# Mutating a minibinder against a BolA/IbaG family protein

The starting design is a 76-residue helical minibinder, modelled with its third and fourth helices against a BolA/IbaG family iron-sulfur metabolism protein from Gammaproteobacteria. All structures and binding outcomes here are computed, not measured.

Target: MDLAQLEAEMRSVLDAETVELQQDGNRLTVRVIAACFVGLNRVKRQQKVYAFLNDFIADGTLHAVSIKALAPEESI

Starting design: SPFDLDEDRLVRRYARDPERALRAARRVARAARTPRDRRFVRRLKERTLVEFDRRGLWGEAPERIMPILARAILQQ

On the binder's third helix, Leu49 rests against target Val43 and Gln46, while Asp53 forms a salt bridge with target Arg42, which binder Trp58 also touches. On the fourth helix, Glu63 and Pro67 meet a target strand and its adjoining loop, and Ala70, Arg71 and Leu74 lie against a helical patch.

## Alanine 70 to asparagine

Binder Ala70 sits against the ring of target Tyr50. Modeling suggests that, upon mutation to asparagine, the binder loses much of its affinity. No reliable pose emerges, perhaps because a larger, polar amide fits poorly where a methyl group meets an aromatic ring. The starting design remains the current lead.

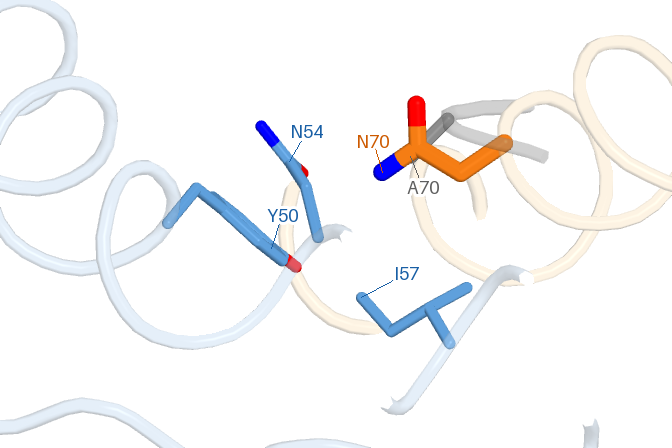
Alanine 70 to asparagine beside target Tyr50, Asn54 and Ile57, with the old side chain gray, the new one orange and target residues blue. In every panel, a dashed line is a polar contact in that particular model; the text follows the consensus of the predictions, so the two can differ.

## Glutamate 46 to lysine and alanine 61 to isoleucine

Binder Glu46 only grazes target Val43, and Ala61 has no lasting contact. With lysine and isoleucine introduced, respectively, predicted affinity falls sharply. The binder's placement becomes uncertain, and both mutations are dropped. The charge reversal, the added bulk or both could be responsible.

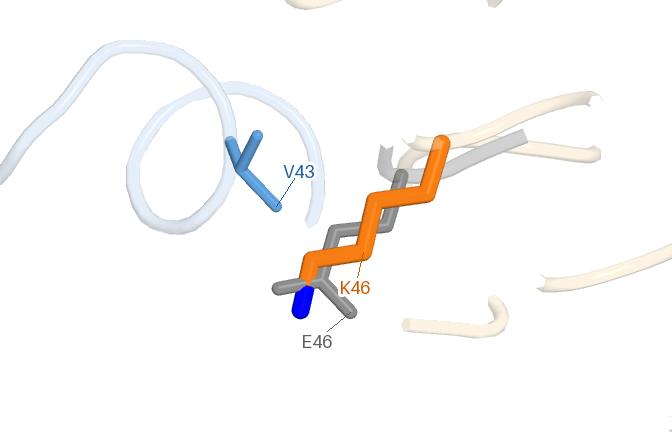
Glutamate 46 to lysine near target Val43, with the mutant overlaid on the earlier pose.

## Leucine 74 to histidine

Binder Leu74 lies against target Asn54 and Ala58. Should histidine be adopted here, the target is expected to be held far more weakly. The model finds no convincing arrangement, which suggests that a flat, polar ring cannot replace leucine's greasy branch. Leucine stays.

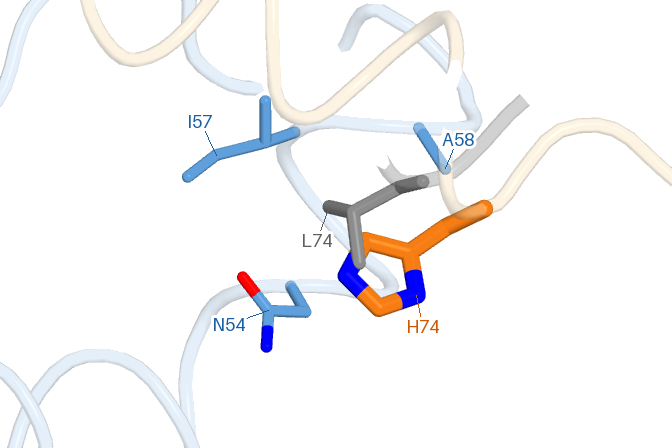
Leucine 74 to histidine beside target Asn54, Ile57 and Ala58.

## Glutamate 63 to leucine

Binder Glu63 forms a salt bridge with target Arg27, touches target Val65 and Ser66, and shares a backbone hydrogen bond with that valine. The predicted affinity conferred by leucine trails that of the current lead by a wide margin. There is no dependable pose to inspect, but leucine cannot pair with arginine and probably suits this polar strand edge poorly. Glutamate is kept.

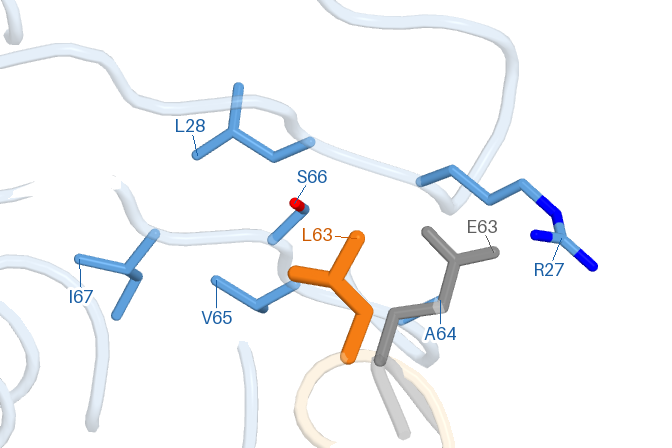
Glutamate 63 to leucine, overlaid on the earlier pose near target Arg27, Val65, Ser66 and Ile67.

## Proline 67 to tyrosine

Binder Pro67 nestles against target His63 and Ala64. Carrying tyrosine instead, the binder is impaired in predicted binding relative to the current lead. It cannot be placed with confidence, so the ring's size and its hydroxyl are only possible causes. The mutant is set aside.

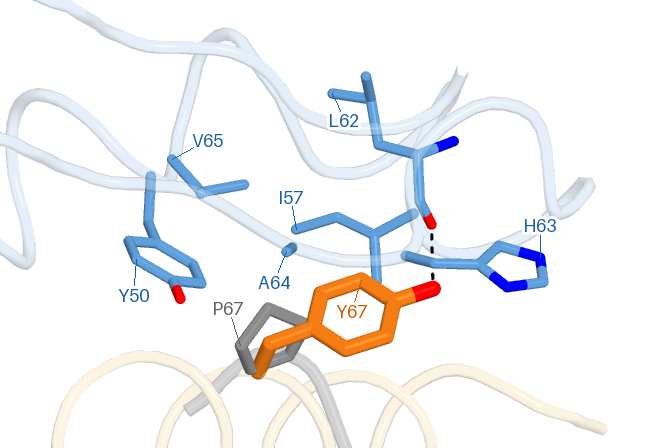
Proline 67 to tyrosine among target Ile57, Leu62, His63, Ala64 and Val65.

## Alanine 32 to isoleucine

Binder Ala32 lies in a loop and makes no consistent contact with the target. Modeling suggests that, upon mutation to isoleucine, the binder gains affinity. Ile32 does not engage the target either, so its contacts leave the gain unexplained. This mutant becomes the current lead.

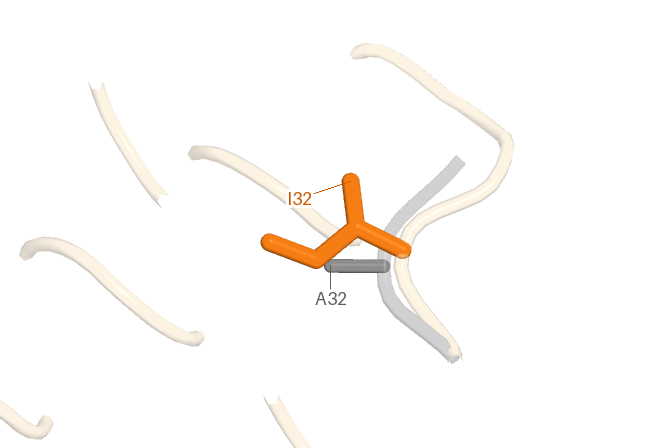
Alanine 32 to isoleucine, with the old binder overlaid on the new pose and no target residue near enough to draw.

## Proline 67 to phenylalanine and arginine 71 to lysine

Binder Pro67 touches target His63 and Ala64, while Arg71 leans on target Ile57. With phenylalanine at 67 and lysine at 71, computed affinity falls.

Phe67 keeps proline's partners and adds target Ile57, Leu62 and Val65, and Lys71 still meets Ile57. The binder shifts, bringing its Ala70 against target Tyr50 and its Leu74 against target Ile57, but its Glu63 loses the backbone bond to target Val65. That loss may outweigh the added packing. Neither mutation is kept.

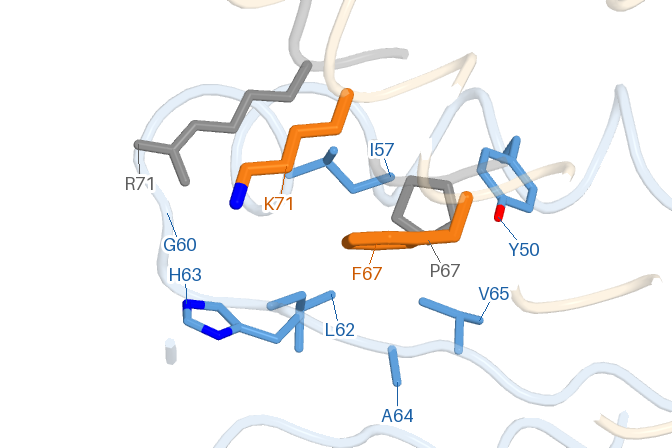
Proline 67 to phenylalanine and arginine 71 to lysine near target Tyr50, Ile57, His63 and Val65.

## Proline 67 to phenylalanine

This mutant changes only binder Pro67, the neighbor of target His63 and Ala64. Should phenylalanine be adopted alone, the model predicts that the target will be held more weakly.

The ring again reaches target Ile57 and Leu62 through Val65. Binder Leu74 and Gln75 pick up target Ile57 and Ala58, respectively, and binder Glu63 trades its backbone bond with target Val65 for a hydrogen bond to the backbone of target Ile67. The ring may fit awkwardly in this version of the binder despite its wider reach. The current lead stands.

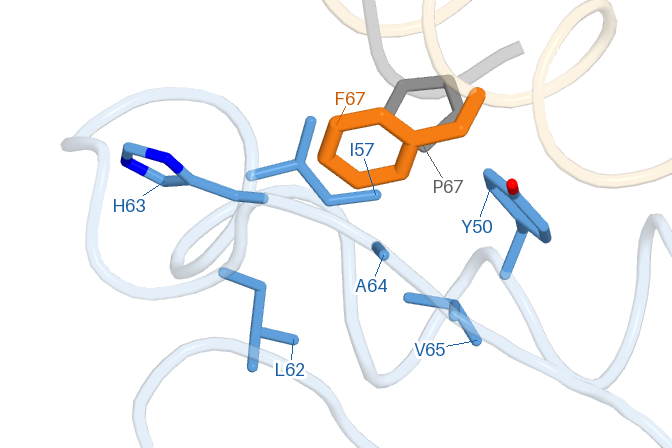
Proline 67 to phenylalanine among target Ile57, Leu62, His63, Ala64 and Val65.

## Threonine 48 to serine and proline 67 to phenylalanine

Binder Thr48, on the third helix, has no regular target partner, while Pro67 meets target His63 and Ala64. The predicted affinity conferred by serine 48 and phenylalanine 67 together exceeds that of the current lead.

The pose moves, and Phe67 covers target Ile57, His63, Ala64 and Val65, though not Leu62. Binder Glu63 again loses its backbone bond to target Val65. However, binder Leu49 gains contact with target Arg42, Asp53 recovers its salt bridge to that arginine, and binder Val50 reaches target Val43.

Serine is all that separates this mutant from the previous one. It makes no steady target contact, so removing threonine's methyl group may let the helices settle differently around the ring. Both mutations are carried forward.

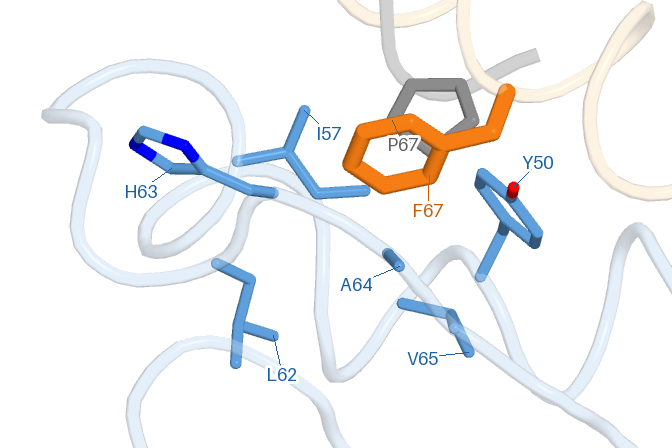
Proline 67 to phenylalanine with target Tyr50, Ile57, His63, Ala64 and Val65.

## Arginine 71 to glutamine and glutamine 75 to glutamate

Binder Arg71 touches target Ile57, and Gln75 touches target Ala58. Modeling suggests that, with glutamine at 71 and glutamate at 75, the binder loses a great deal of affinity. No trustworthy pose remains. Both changes make this helix end more negative, which may sit badly near target backbone carbonyls, but their effects cannot be separated. Both are discarded.

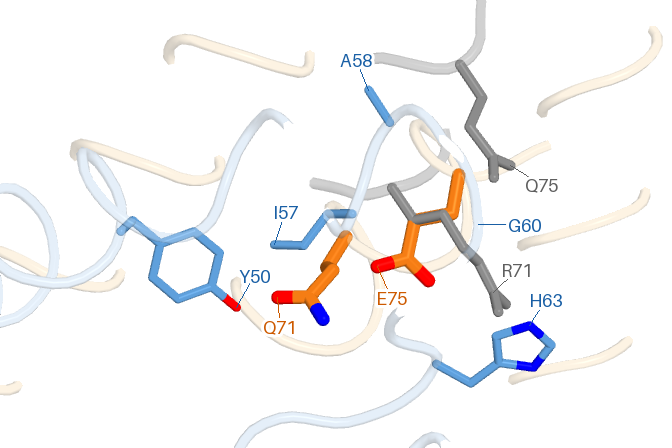
Arginine 71 to glutamine and glutamine 75 to glutamate, overlaid on the earlier pose near target Ile57, Ala58 and Gly60.

## Arginine 71 to lysine

Binder Arg71 rests on target Ile57. With lysine introduced, predicted affinity holds about steady. Lys71 makes the same contact, plausibly because it also offers a long hydrocarbon stem with a positive tip. The current lead keeps arginine.

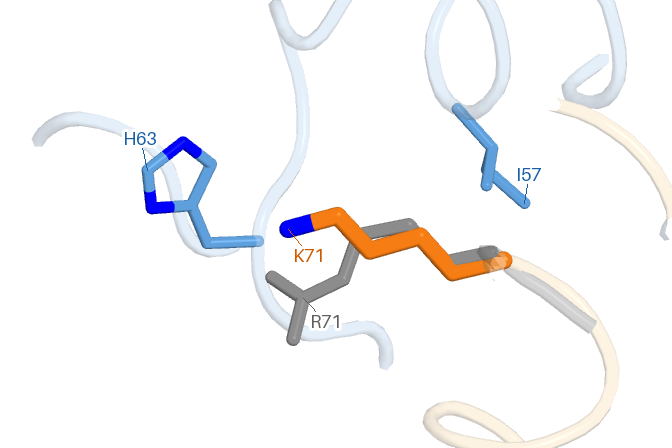
Arginine 71 to lysine beside target Ile57 and His63.

## Phenylalanine 67 to tyrosine

Binder Phe67 is surrounded by target Ile57, His63, Ala64 and Val65. Carrying tyrosine, the binder is severely impaired in modelled binding compared with the current lead. Its position on the target is unresolved. The only addition is a hydroxyl, which may be crowded or buried without a hydrogen-bond partner. Phenylalanine stays.

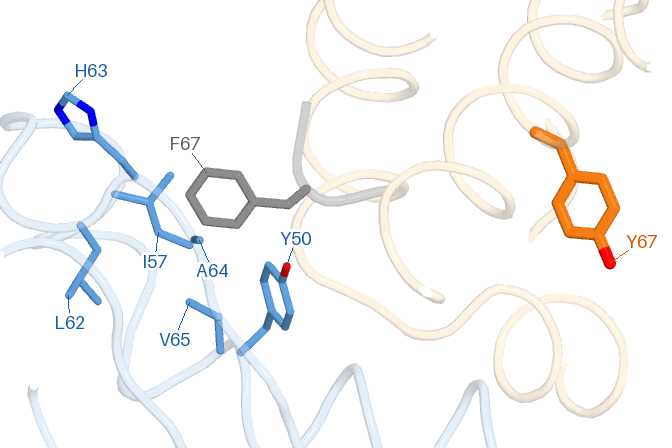
Phenylalanine 67 to tyrosine, overlaid on the earlier pose among target Ile57, His63, Ala64 and Val65.

## Leucine 49 to lysine and leucine 74 to tyrosine

Binder Leu49 contacts target Arg42, Val43 and Gln46, while Leu74 contacts target Asn54, Ile57 and Ala58. Should lysine 49 and tyrosine 74 be adopted, the predicted hold on the target will be far weaker. The model settles on no clear pose. Lysine may repel target Arg42, tyrosine may be too bulky for its patch, or both. The leucines are retained.

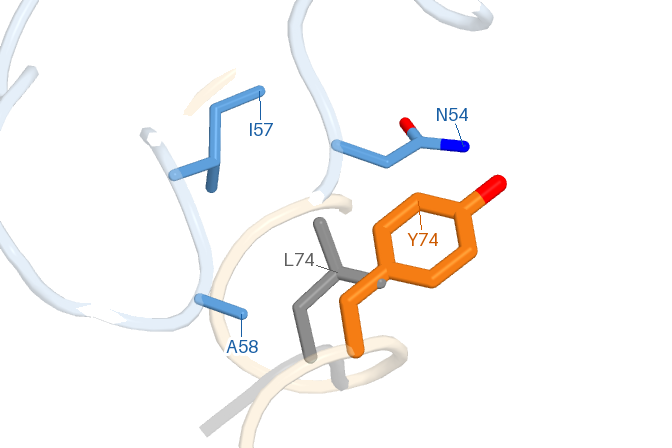
Leucine 74 to tyrosine beside target Asn54, Ile57 and Ala58.

## Valine 50 to tyrosine

Binder Val50 touches target Val43. The computed affinity conferred by tyrosine here far exceeds that of the current lead. Binder Tyr50 keeps the same partner, and binder Glu46 gains a hydrogen bond to target Gln47. The broad ring probably covers the target's valine more fully, and the new polar link may help too. This mutant becomes the current lead.

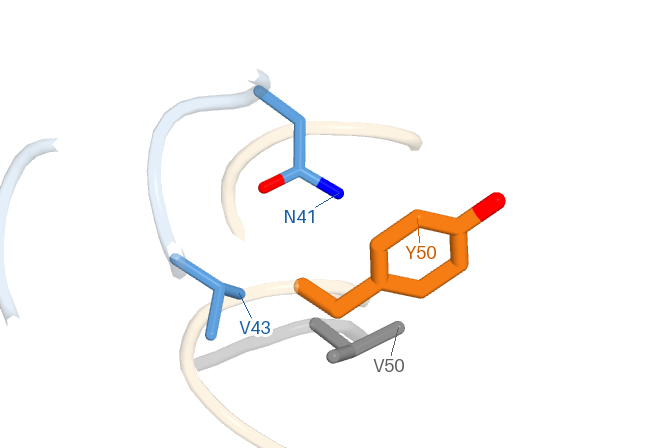
Valine 50 to tyrosine beside target Asn41 and Val43.

## Phenylalanine 40 to isoleucine

Binder Phe40, on the third helix, has no persistent target contact. Modeling suggests that, upon mutation to isoleucine, the binder suffers a large loss of affinity. Ile40 has no such contact either, so the interface offers no explanation, although the ring may support the binder's own fold. Phenylalanine is kept.

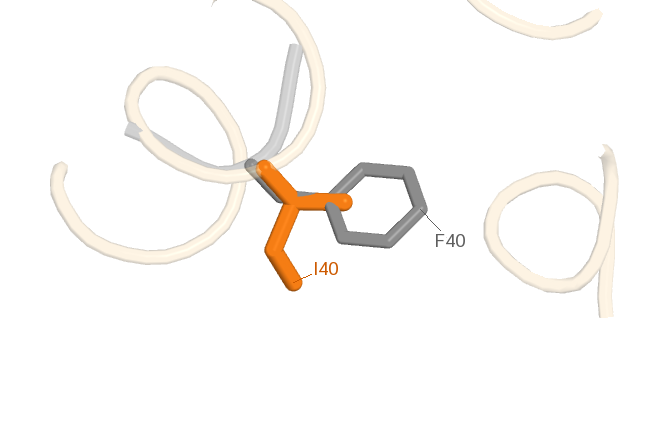
Phenylalanine 40 to isoleucine, with no target residue close enough to show.

## Arginine 71 to lysine, alongside tyrosine 50

In the current lead, binder Arg71 still leans on target Ile57. With lysine introduced, modelled affinity is roughly unchanged. Lys71 preserves the contact, while binder Glu46 loses its hydrogen bond to target Gln47, suggesting that this bond contributes little. Arginine remains.

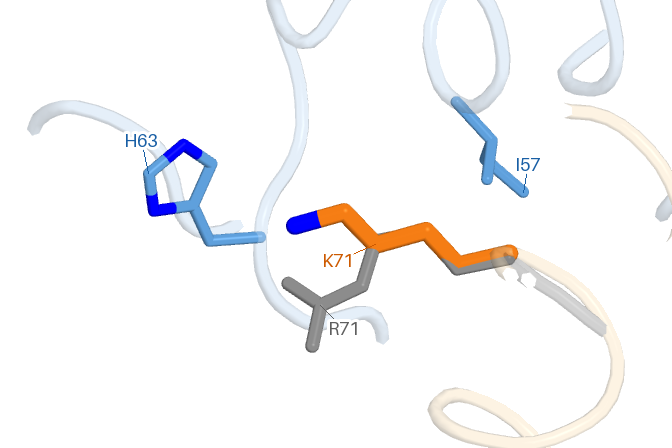
Arginine 71 to lysine near target Ile57 and His63.

## Lysine 45 to phenylalanine

Binder Lys45 sits on the third helix without steadily touching the target. Carrying phenylalanine there, the binder is greatly impaired in predicted binding relative to the current lead. Phe45 finds no stable target partner. Elsewhere, binder Glu63 gains a hydrogen bond to target Ser66, and binder Leu74 loses touch with target Ala58. These small changes do not readily explain so large a drop. Lysine stays.

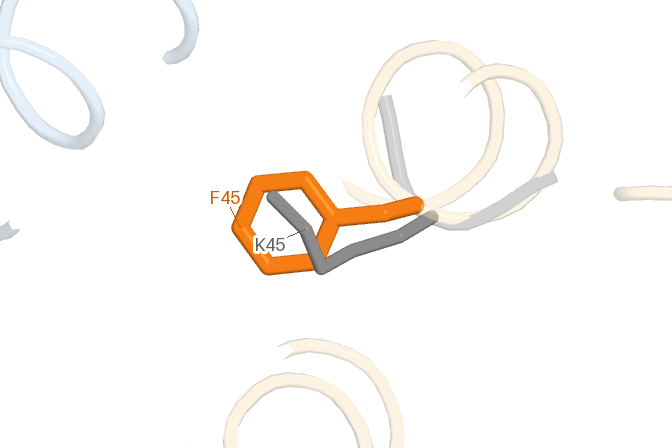
Lysine 45 to phenylalanine, with no target residue near enough to appear.

## What the predictions favor

The best design combines alanine 32 to isoleucine, threonine 48 to serine, valine 50 to tyrosine and proline 67 to phenylalanine. It is predicted to bind far better than the starting design, with a confidently modelled interface.

Final design: SPFDLDEDRLVRRYARDPERALRAARRVARAIRTPRDRRFVRRLKERSLYEFDRRGLWGEAPERIMFILARAILQQ

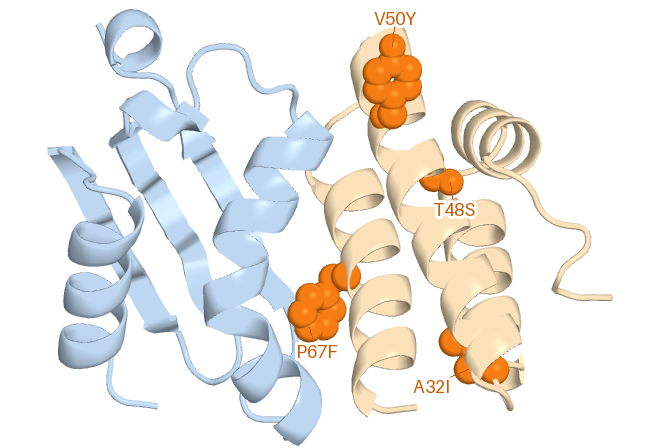
The final complex, with the target pale blue, the binder pale orange and side chains that differ from the start as orange spheres.

The predictions favor a binder that grips with two helices. On the third, they favor hydrophobic Leu49 and aromatic Tyr50 over target Val43. Acidic Asp53 and the nearby loop residue Trp58 flank target Arg42, though neither is tested by mutation.

On the fourth helix, they favor glutamate at 63, now hydrogen-bonded to the backbone of target Ile67, and a small alanine at 70 against target Tyr50. Phenylalanine suits position 67, between target Ile57 and the strand, when paired with binder Ser48. Either arginine or lysine serves at 71, while Leu74 covers target Asn54, Ile57 and Ala58, and Gln75 hydrogen-bonds to the backbone of target Ile57.

The changes to avoid in the binder are tyrosine at 67, asparagine at 70, histidine at 74 and leucine at 63. The paired changes at 46 and 61, at 49 and 74, and at 71 and 75 are also disfavored. Even residues without steady target contacts matter: the predictions favor isoleucine at binder position 32 and keeping Phe40 and Lys45.